# Minibinder replacements against an Arm DNA-binding domain

Target, from a Steroidobacter sp. Arm DNA-binding domain-containing protein: MPLTNIQVEKAKPRDKHWKLFDEKGLYLLVSKDGHKWWRLKYRFGGRSDGKPGKAEKVLALGVFPEVSLKRAREKRDEARRLLADHIDPST

Starting minibinder, 92 residues: QKYKKFKSLDDVQDAAAEVQDKMLKLLKSGKSLEEAADIVFKELGFEVKKIGKNKYRFKDIIFDISKESLEQGNGIQQLINYVSPISLKKNQ

Folding the sequences together gives this model.
């Protein structure tokens, strides 16, 4: 289920870093110190361990509340457009 | 001390979050950015060299660390992606 603004606003820190998942690789990382960071999980390029498949990577998209849920989704979609063109959005 | 290799995306995320929390906490305590970076990189076992204002080098990558990038959740993420066994970079 996609995130709601209320879920993002009400998220509280826990004893471990934890995640609230949206869609298409976007999530909110809630740090133990209470930071709320937008992240994008994506795959790109080859693995450094020599195994088949693409490398898994994480892109930082900003911090809540400076970056809203809506803006985080826009940033995710921008990054995914670059990925569709075979461009690593982290560069 | 040796830099940590990551086996999964959760490990990458946990390491990045932990480092960023520590950096921000050190800055709040009155440490300079350089002092905080030195403490954190030593703790993680990374041989990172400062090469300019907000610029650091690890092996063949150059990345930026600033108070602003840490507050945006980005500061160490470039380094963590580079050292991950699931990243684009080769071990050489």
């Amino acid at each position: 289920m996609p995130l709601t603004n209320i879920q993002v606003e009400k998220a509280k820190p826990r004893d471990k870093h934890w995640k609230l998942f949206d869609e298409k690789g976007l999530y909110l990382l809630v740090s133990k110190d209470g930071h709320k960071w937008w992240r994008l999980k994506y795959r790109f390029g080859g693995r450094s361990d020599g195994k088949p498949g693409k490398a898994e990577k994480v892109l930082a998209l900003g911090v809540f509340p400076e970056v809203s849920l809506k803006r985080a989704r826009e940033k995710r979609d921008e990054a995914r457009r670059l990925l569709a063109d075979h461009i690593d959005p982290s560069t | 001390q040796k830099y940590k290799k990551f086996k999964s995306l959760d490990d990458v995320q946990d390491a990045a979050a932990e480092v960023q929390d520590k950096m921000l906490k050190l800055l709040k305590s009155g440490k300079s950015l350089e002092e905080a970076a030195d403490i954190v990189f030593k703790e993680l076992g990374f041989e990172v060299k400062k090469i300019g204002k907000n610029k650091y080098r690890f092996k063949d990558i150059i990345f930026d660390i600033s108070k602003e990038s840490l507050e945006q959740g980005n500061g160490i993420q470039q380094l963590i992606n580079y050292v991950s066994p699931i990243s684009l970079k080769k071990n050489q």

The site lay across the target's strands, which presented basic K19, R39 and K41 among Y27, L29, H35, W37, V58 and A60. Target loops added H17, K32, D33, S48, D49 and E66. The binder met this surface mainly through helices 1 and 4. All structures and outcomes here were computed, and no affinity was measured.

## 1. Q13D, Q20N, Q77R

With Q13D, Q20N and Q77R, predicted binding was weaker than for the starting design. The mutant could not be placed reliably on the target. In helix 1, Q13 had hydrogen-bonded to target Y27 and R39, and Q20 to R39; in helix 4, Q77 had rested on target V58. Shorter side chains may have fallen short of their partners, or the arginine may have suited the basic surface poorly.

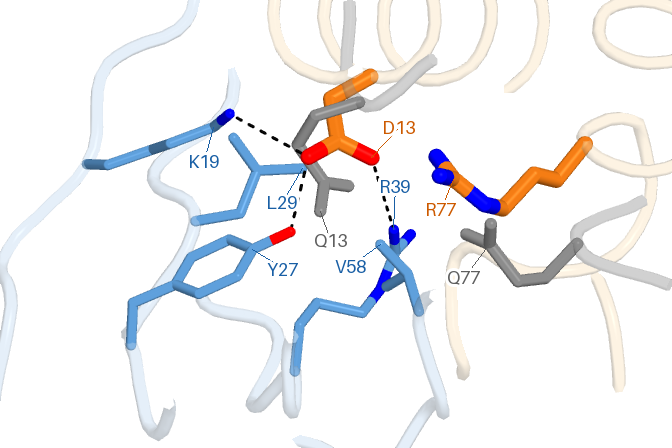
Binder Q13D and Q77R near target K19, Y27, R39 and V58, with old side chains gray, new ones orange and target residues blue. Throughout, dashed lines are the polar contacts of just the one model drawn; some don't hold up in repeat predictions, and the text doesn't count them.

## 2. L24H, I86D

The pairing of L24H and I86D was predicted to destabilize the complex, and its binding mode was uncertain. L24 in helix 1 had leaned on target H35, while I86 in helix 4 had lain against target E56 and shared a backbone hydrogen bond with it. Both replacements made a nonpolar contact residue polar, but their effects could not be separated.

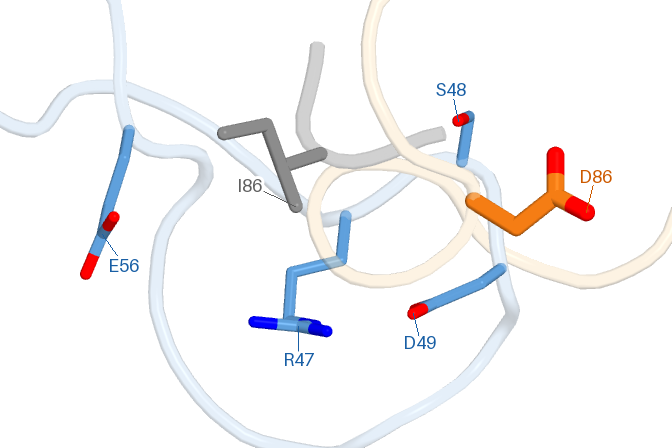
Binder I86D laid onto the earlier design's pose, with target R47, S48, D49 and E56.

## 3. E18P, I86D

E18P together with I86D was predicted to diminish binding. No dependable arrangement of the two chains emerged. Binder E18 had made a hydrogen bond to target H17 and a salt bridge to target K32. Proline can supply neither with its side chain and tends to kink helices, although I86D may also have contributed.

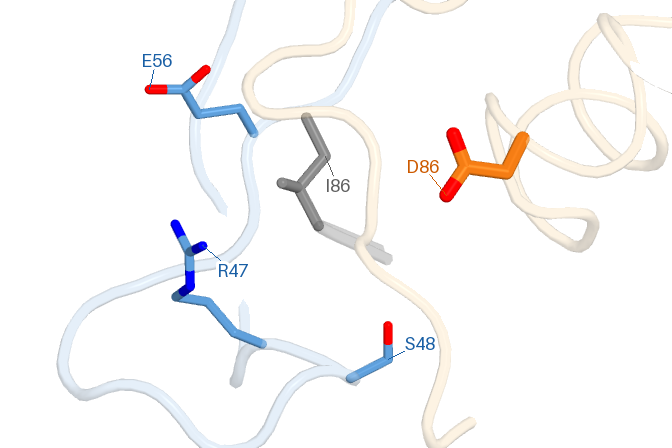
Binder I86D superimposed on the earlier design's pose, beside target R47, S48 and E56.

## 4. Q13Y, A17W, E18W

The mutant carrying Q13Y, A17W and E18W had weaker predicted binding and no trustworthy placement. Three large aromatics now occupied helix 1, where Q13 and E18 had made polar contacts and little A17 had sat against target H17. Their combined bulk may have kept the helix from settling onto the strands.

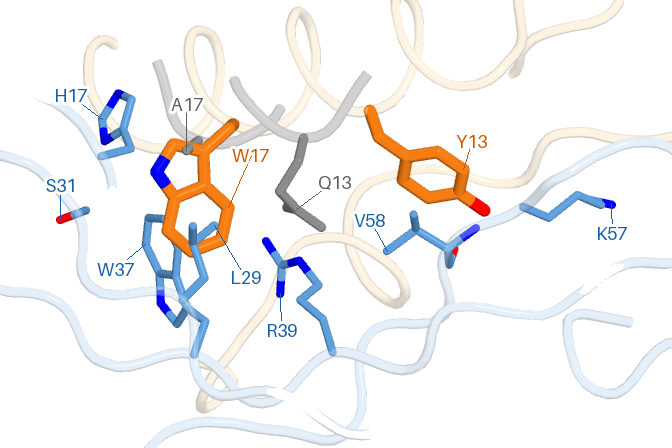
Binder Q13Y and A17W on the earlier design's pose, among target H17, L29, W37, R39 and V58.

## 5. L24W

On its own, L24W was predicted to be deleterious, leaving the binder's position on the target unresolved. Leucine had rested against target H35. Tryptophan is also hydrophobic, so the size or shape of its rigid rings was the likelier problem.

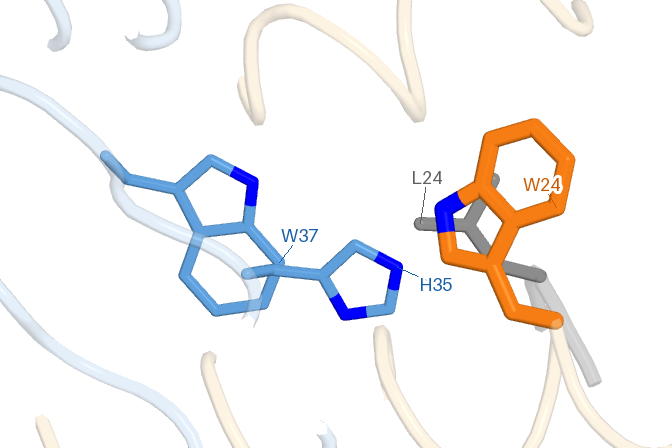
Binder L24W beside target H35 and W37.

## 6. Q13E, P85A

Q13E and P85A were predicted to boost binding greatly, and this mutant became the best design so far. Binder E13 kept the hydrogen bond to target Y27 and formed salt bridges with target K19 and R39. Glutamate has glutamine's reach but adds a negative charge, which plausibly suited these basic neighbors. In helix 4, A85 retained a backbone hydrogen bond to target S48 but lost proline's bond to D49. Neither replacement was tested alone.

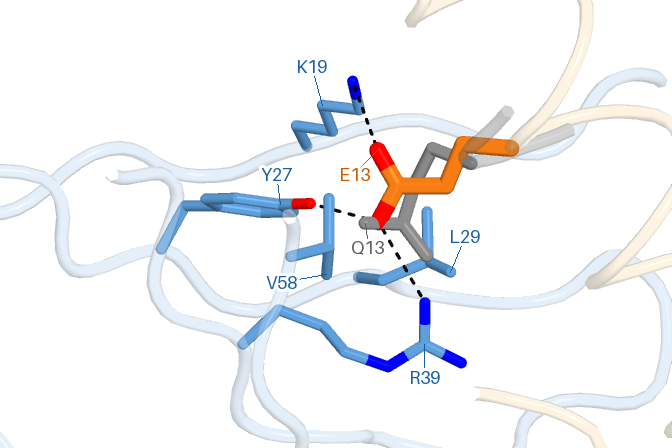
Binder Q13E with target K19, Y27, L29, R39 and V58.

## 7. G73M, Q92H

Predicted binding was much weaker with G73M and Q92H. G73, in the binder loop before helix 4, had hydrogen-bonded to target R39 through its backbone. Methionine instead pressed against target W37 and R39, while binder Q20 lost its bond to R39 and E18 lost both its polar partners. This suggested that the added side chain disturbed the seating of helix 1. At the binder's tail, H92 gave up the contact with target D49.

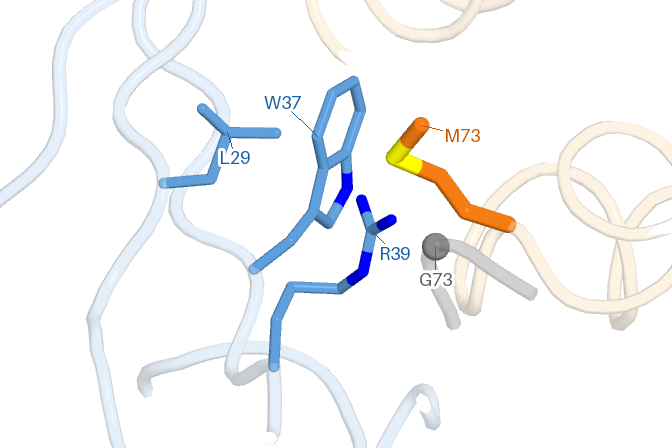
Binder G73M with target L29, W37 and R39.

## 8. Q72V, S84E, K89H

Combining Q72V, S84E and K89H was predicted to destabilize the complex. In helix 3, V72 exchanged a hydrogen bond to target E66 for a backbone bond to R39 and contact with G62. In helix 4, position 84 went from grazing target E56 to having no lasting partner, and H89 bonded to the backbone of target S48 but left D49. These mixed changes pointed to no clear cause.

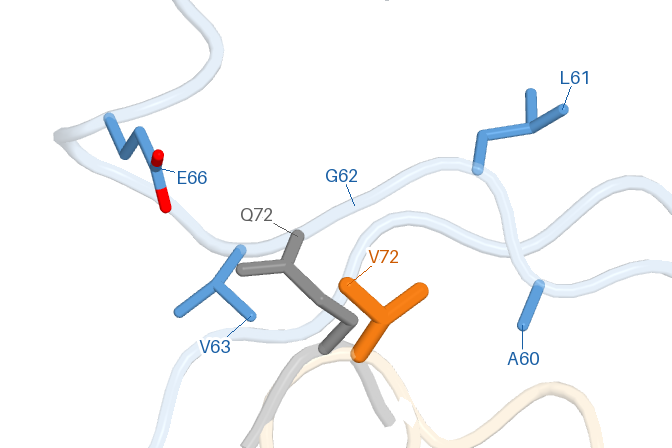
Binder Q72V near target A60, G62, V63 and E66.

## 9. D21I, L24I, E71R

D21I, L24I and E71R were together predicted to be neutral, so the best design so far stood. In helix 1, I21 traded aspartate's hydrogen bonds to target S31, H35 and the K32–D33 backbone for nonpolar contacts, and binder K25 lost its salt bridge to D33. I24 still touched target H35. In helix 3, R71 gained a salt bridge to target E66 and a backbone bond to W37. Gains and losses may have canceled.

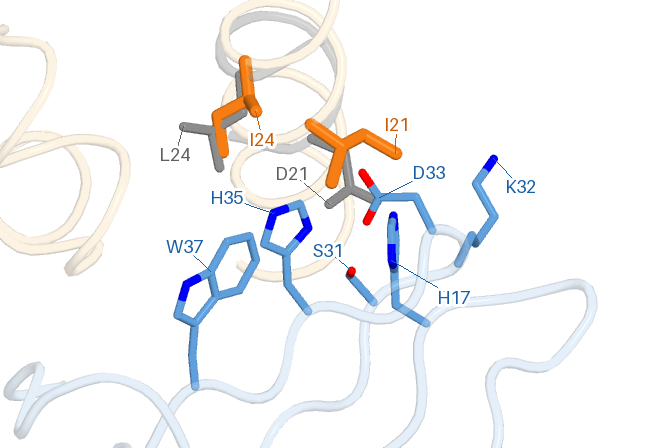
Binder D21I and L24I with target H17, S31, K32, D33, H35 and W37.

## 10. E18H, K25H, G73F

The set E18H, K25H and G73F was predicted to diminish binding sharply and gave no credible docked structure. The mostly uncharged histidines replaced binder residues that had formed salt bridges with target K32 and D33. Phenylalanine, like methionine earlier, may also have been too bulky where the binder loop approached target R39.

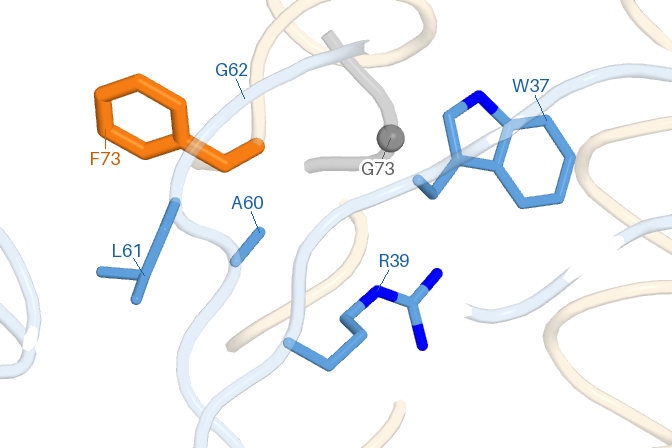
Binder G73F placed on the earlier design's pose, with target W37, R39, A60 and G62.

## 11. E71R

E71R alone was predicted to be beneficial and was carried forward in the best design so far. Binder E71 had only brushed target W37 and V63. Arginine formed a salt bridge with target E66 and a backbone hydrogen bond to W37, and binder L24 gained contact with W37. A long, positive side chain apparently suited this acidic spot. The result also implied that D21I and L24I had jointly offset the benefit in mutant 9.

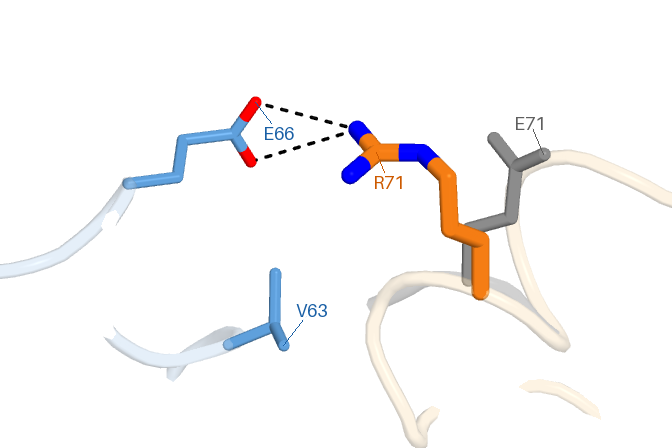
Binder E71R beside target V63 and E66.

## 12. E13Q, R71H

E13Q with R71H made predicted binding weaker. Binder Q13 kept the hydrogen bond to target Y27 and the contact with V58, but lost the salt bridge to K19. Binder H71 reached target E66 with a hydrogen bond in place of a salt bridge. Both positions stayed engaged, which suggested that charge mattered at one or both.

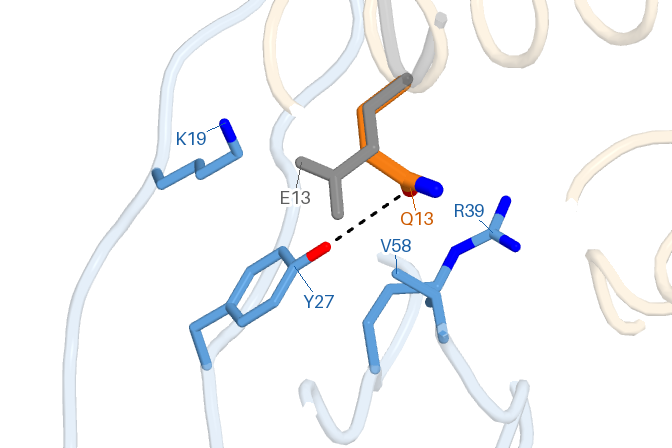
Binder E13Q with target K19, Y27, R39 and V58.

## 13. E13R, A17G, E18F

The replacements E13R, A17G and E18F were predicted to be strongly deleterious, and the modeled placement was unreliable. Binder R13 put a positive charge where glutamate had paired with target K19. Glycine removed the methyl group that touched target H17 and tends to loosen helices, while phenylalanine could not pair with target K32. Any of these could have contributed.

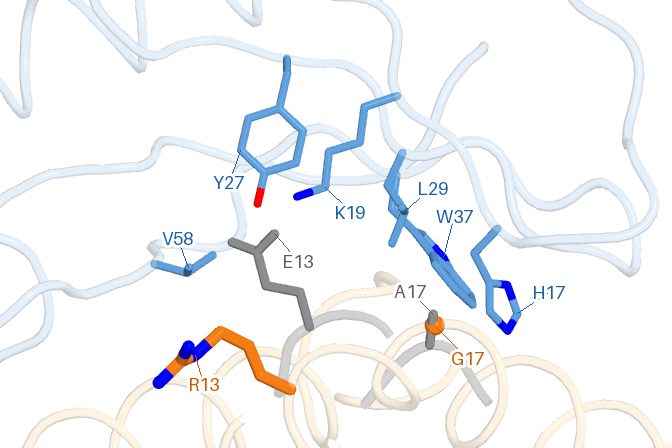
Binder E13R and A17G overlaid on the earlier design's pose, with target H17, K19, Y27 and V58.

## 14. E13V, R71K, A85V

Predicted binding became far weaker with E13V, R71K and A85V. Binder V13 nestled against target L29 and V58 but made no polar bonds to K19 or Y27. K71 kept a positive charge yet lost the links to target E66 and the W37 backbone bond, hinting that arginine's reach or shape mattered too. Binder V85 no longer hydrogen-bonded to target S48.

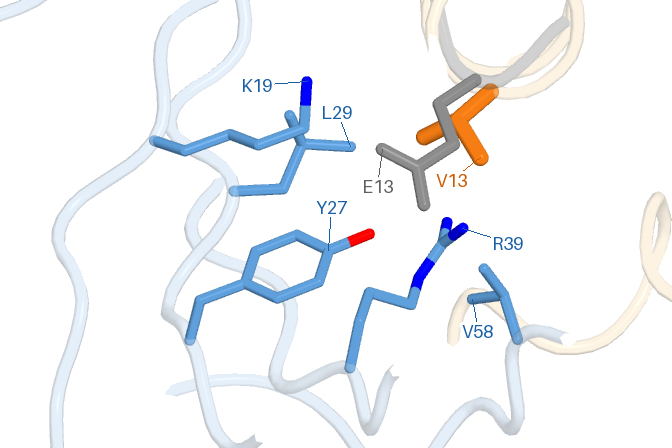
Binder E13V among target K19, Y27, L29, R39 and V58.

## 15. E13L, E18Q

E13L plus E18Q was predicted to destabilize the complex substantially. Binder L13 kept only the contact with target V58, and Q18 had no persistent partner where glutamate had held target H17 and K32. Removing two negative charges from helix 1 probably cost more than nonpolar contact could repay.

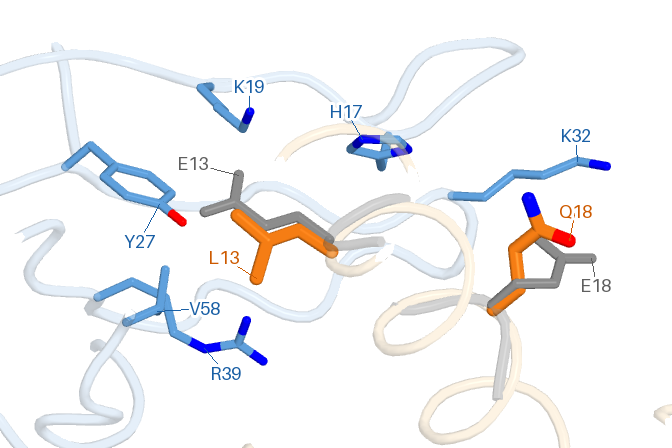
Binder E13L and E18Q with target H17, K19, Y27, K32, R39 and V58.

## 16. D21E

The single replacement D21E was predicted to diminish binding severely. Glutamate still bonded to target S31 and the K32–D33 backbone, but no longer to H35. Binder E18 also lost its backbone bond to target H17, and L24 its contact with W37. With the charge unchanged, the extra methylene probably fitted poorly against this target loop and shifted nearby contacts.

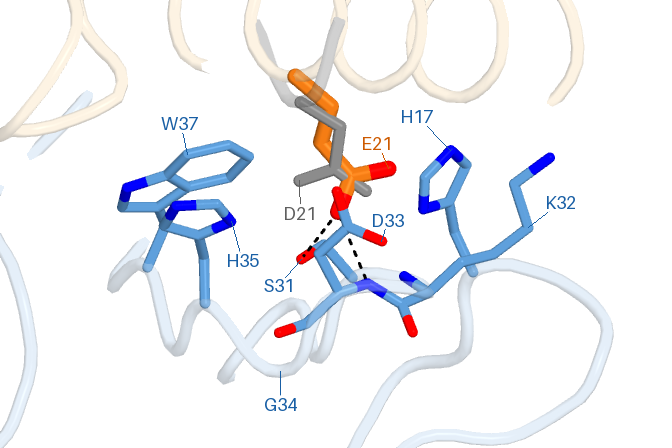
Binder D21E with target H17, S31, K32, D33, H35 and W37.

## 17. A17V, I80L, K89Q

For A17V, I80L and K89Q, predicted binding was weaker. Binder V17 added contact with target L29, but its neighbor E18 lost both hydrogen bonds to target H17, perhaps because the branched side chain needed more room. In helix 4, L80 lost a marginal contact with target R39, and Q89 touched target S48 in place of D49.

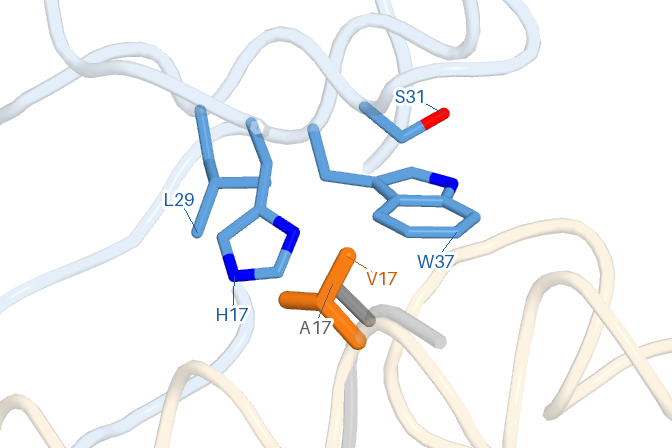
Binder A17V with target H17, L29, S31 and W37.

## 18. D21Q, N74Q, Q77E

A mutant with D21Q, N74Q and Q77E was predicted to be highly deleterious. Binder Q21 kept the bonds to the target's K32–D33 backbone but lost those to S31 and H35, consistent with a longer side chain fitting badly here. In helix 4, Q74 still touched target A60, while E77 moved from V58 to L59 and A60, giving up a hydrogen bond. The individual costs remained unknown.

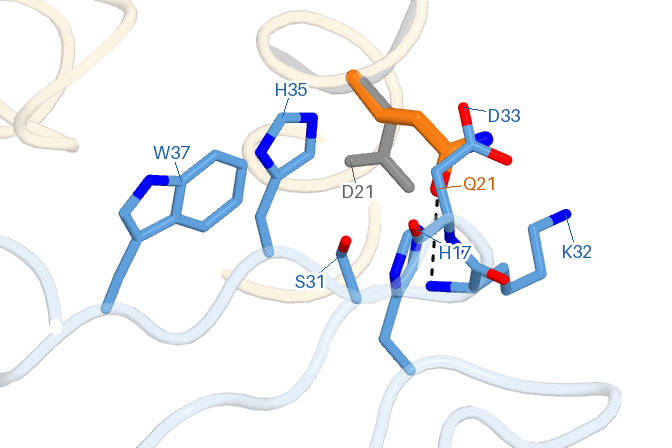
Binder D21Q near target S31, K32, D33 and H35.

## 19. Q72T, Q77V, I86E

Q72T, Q77V and I86E were predicted to stabilize the complex, and all three were kept. Binder V77 traded glutamine's contacts with target V58 for a seat against R39 and A60, plausibly a good fit for a compact nonpolar group. T72, like Q72, only skimmed the target, and E86 lost a faint contact with target S48. Binder D10 gained a salt bridge to target K41, and E13 settled against Y27 and L29. The predicted gain, attributable to no single replacement, came despite losing the hydrogen bonds from binder D21 to target H35 and binder G73 to target R39.

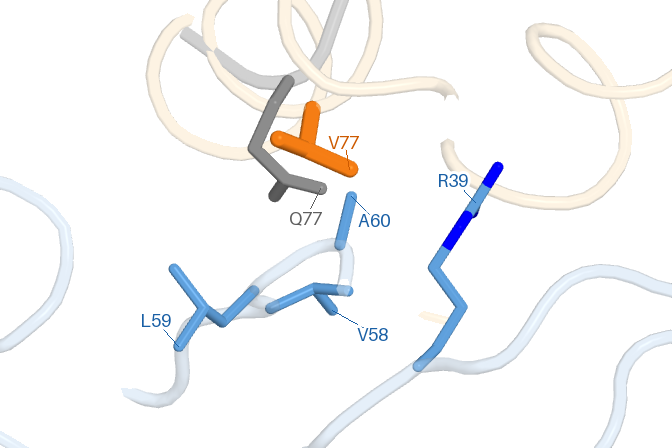
Binder Q77V with target R39, V58, L59 and A60.

## What the predictions favored

Mutant 19 was the best design overall, carrying Q13E, E71R, Q72T, Q77V, P85A and I86E. Its interface was modeled with confidence, and its predicted binding was far stronger than at the start.

Final sequence: QKYKKFKSLDDVEDAAAEVQDKMLKLLKSGKSLEEAADIVFKELGFEVKKIGKNKYRFKDIIFDISKESLRTGNGIVQLINYVSAESLKKNQ

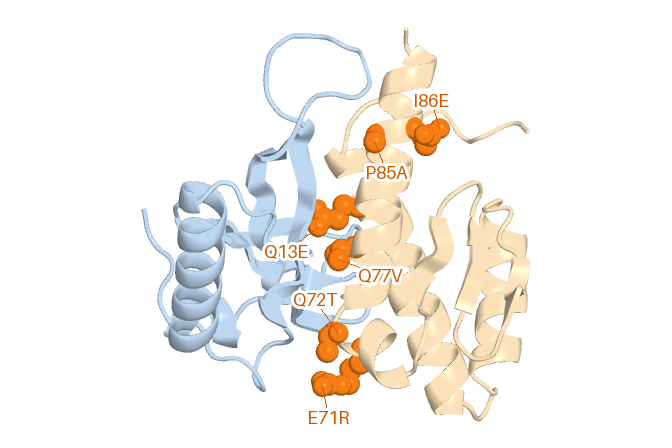
The final complex, with the target pale blue, the binder pale orange and side chains that differ from the start as orange spheres.

The predictions favored an acidic helix 1 facing the target's basic residues: D10 for K19 and K41, E13 for K19, Y27 and R39, and E18 for H17 and K32. They also favored a short aspartate at binder position 21 against target S31 and the adjoining loop. Opposite charges paired with the target's acids, binder K25 with D33 and R71 with E66; E71R was the only predicted gain isolated by a single replacement.

Elsewhere, the favored binder had small or medium side chains: A17 against target H17, Q20 against W37 and R39, L24 against H35, V77 against R39 and A60, and A85 beside S48, with glycine at position 73. The clearest changes to avoid were lengthening binder position 21 to glutamate and placing tryptophan at 24. Evidence from combined replacements also argued against bulk at 17 or 73 and against giving up the glutamates at 13 and 18.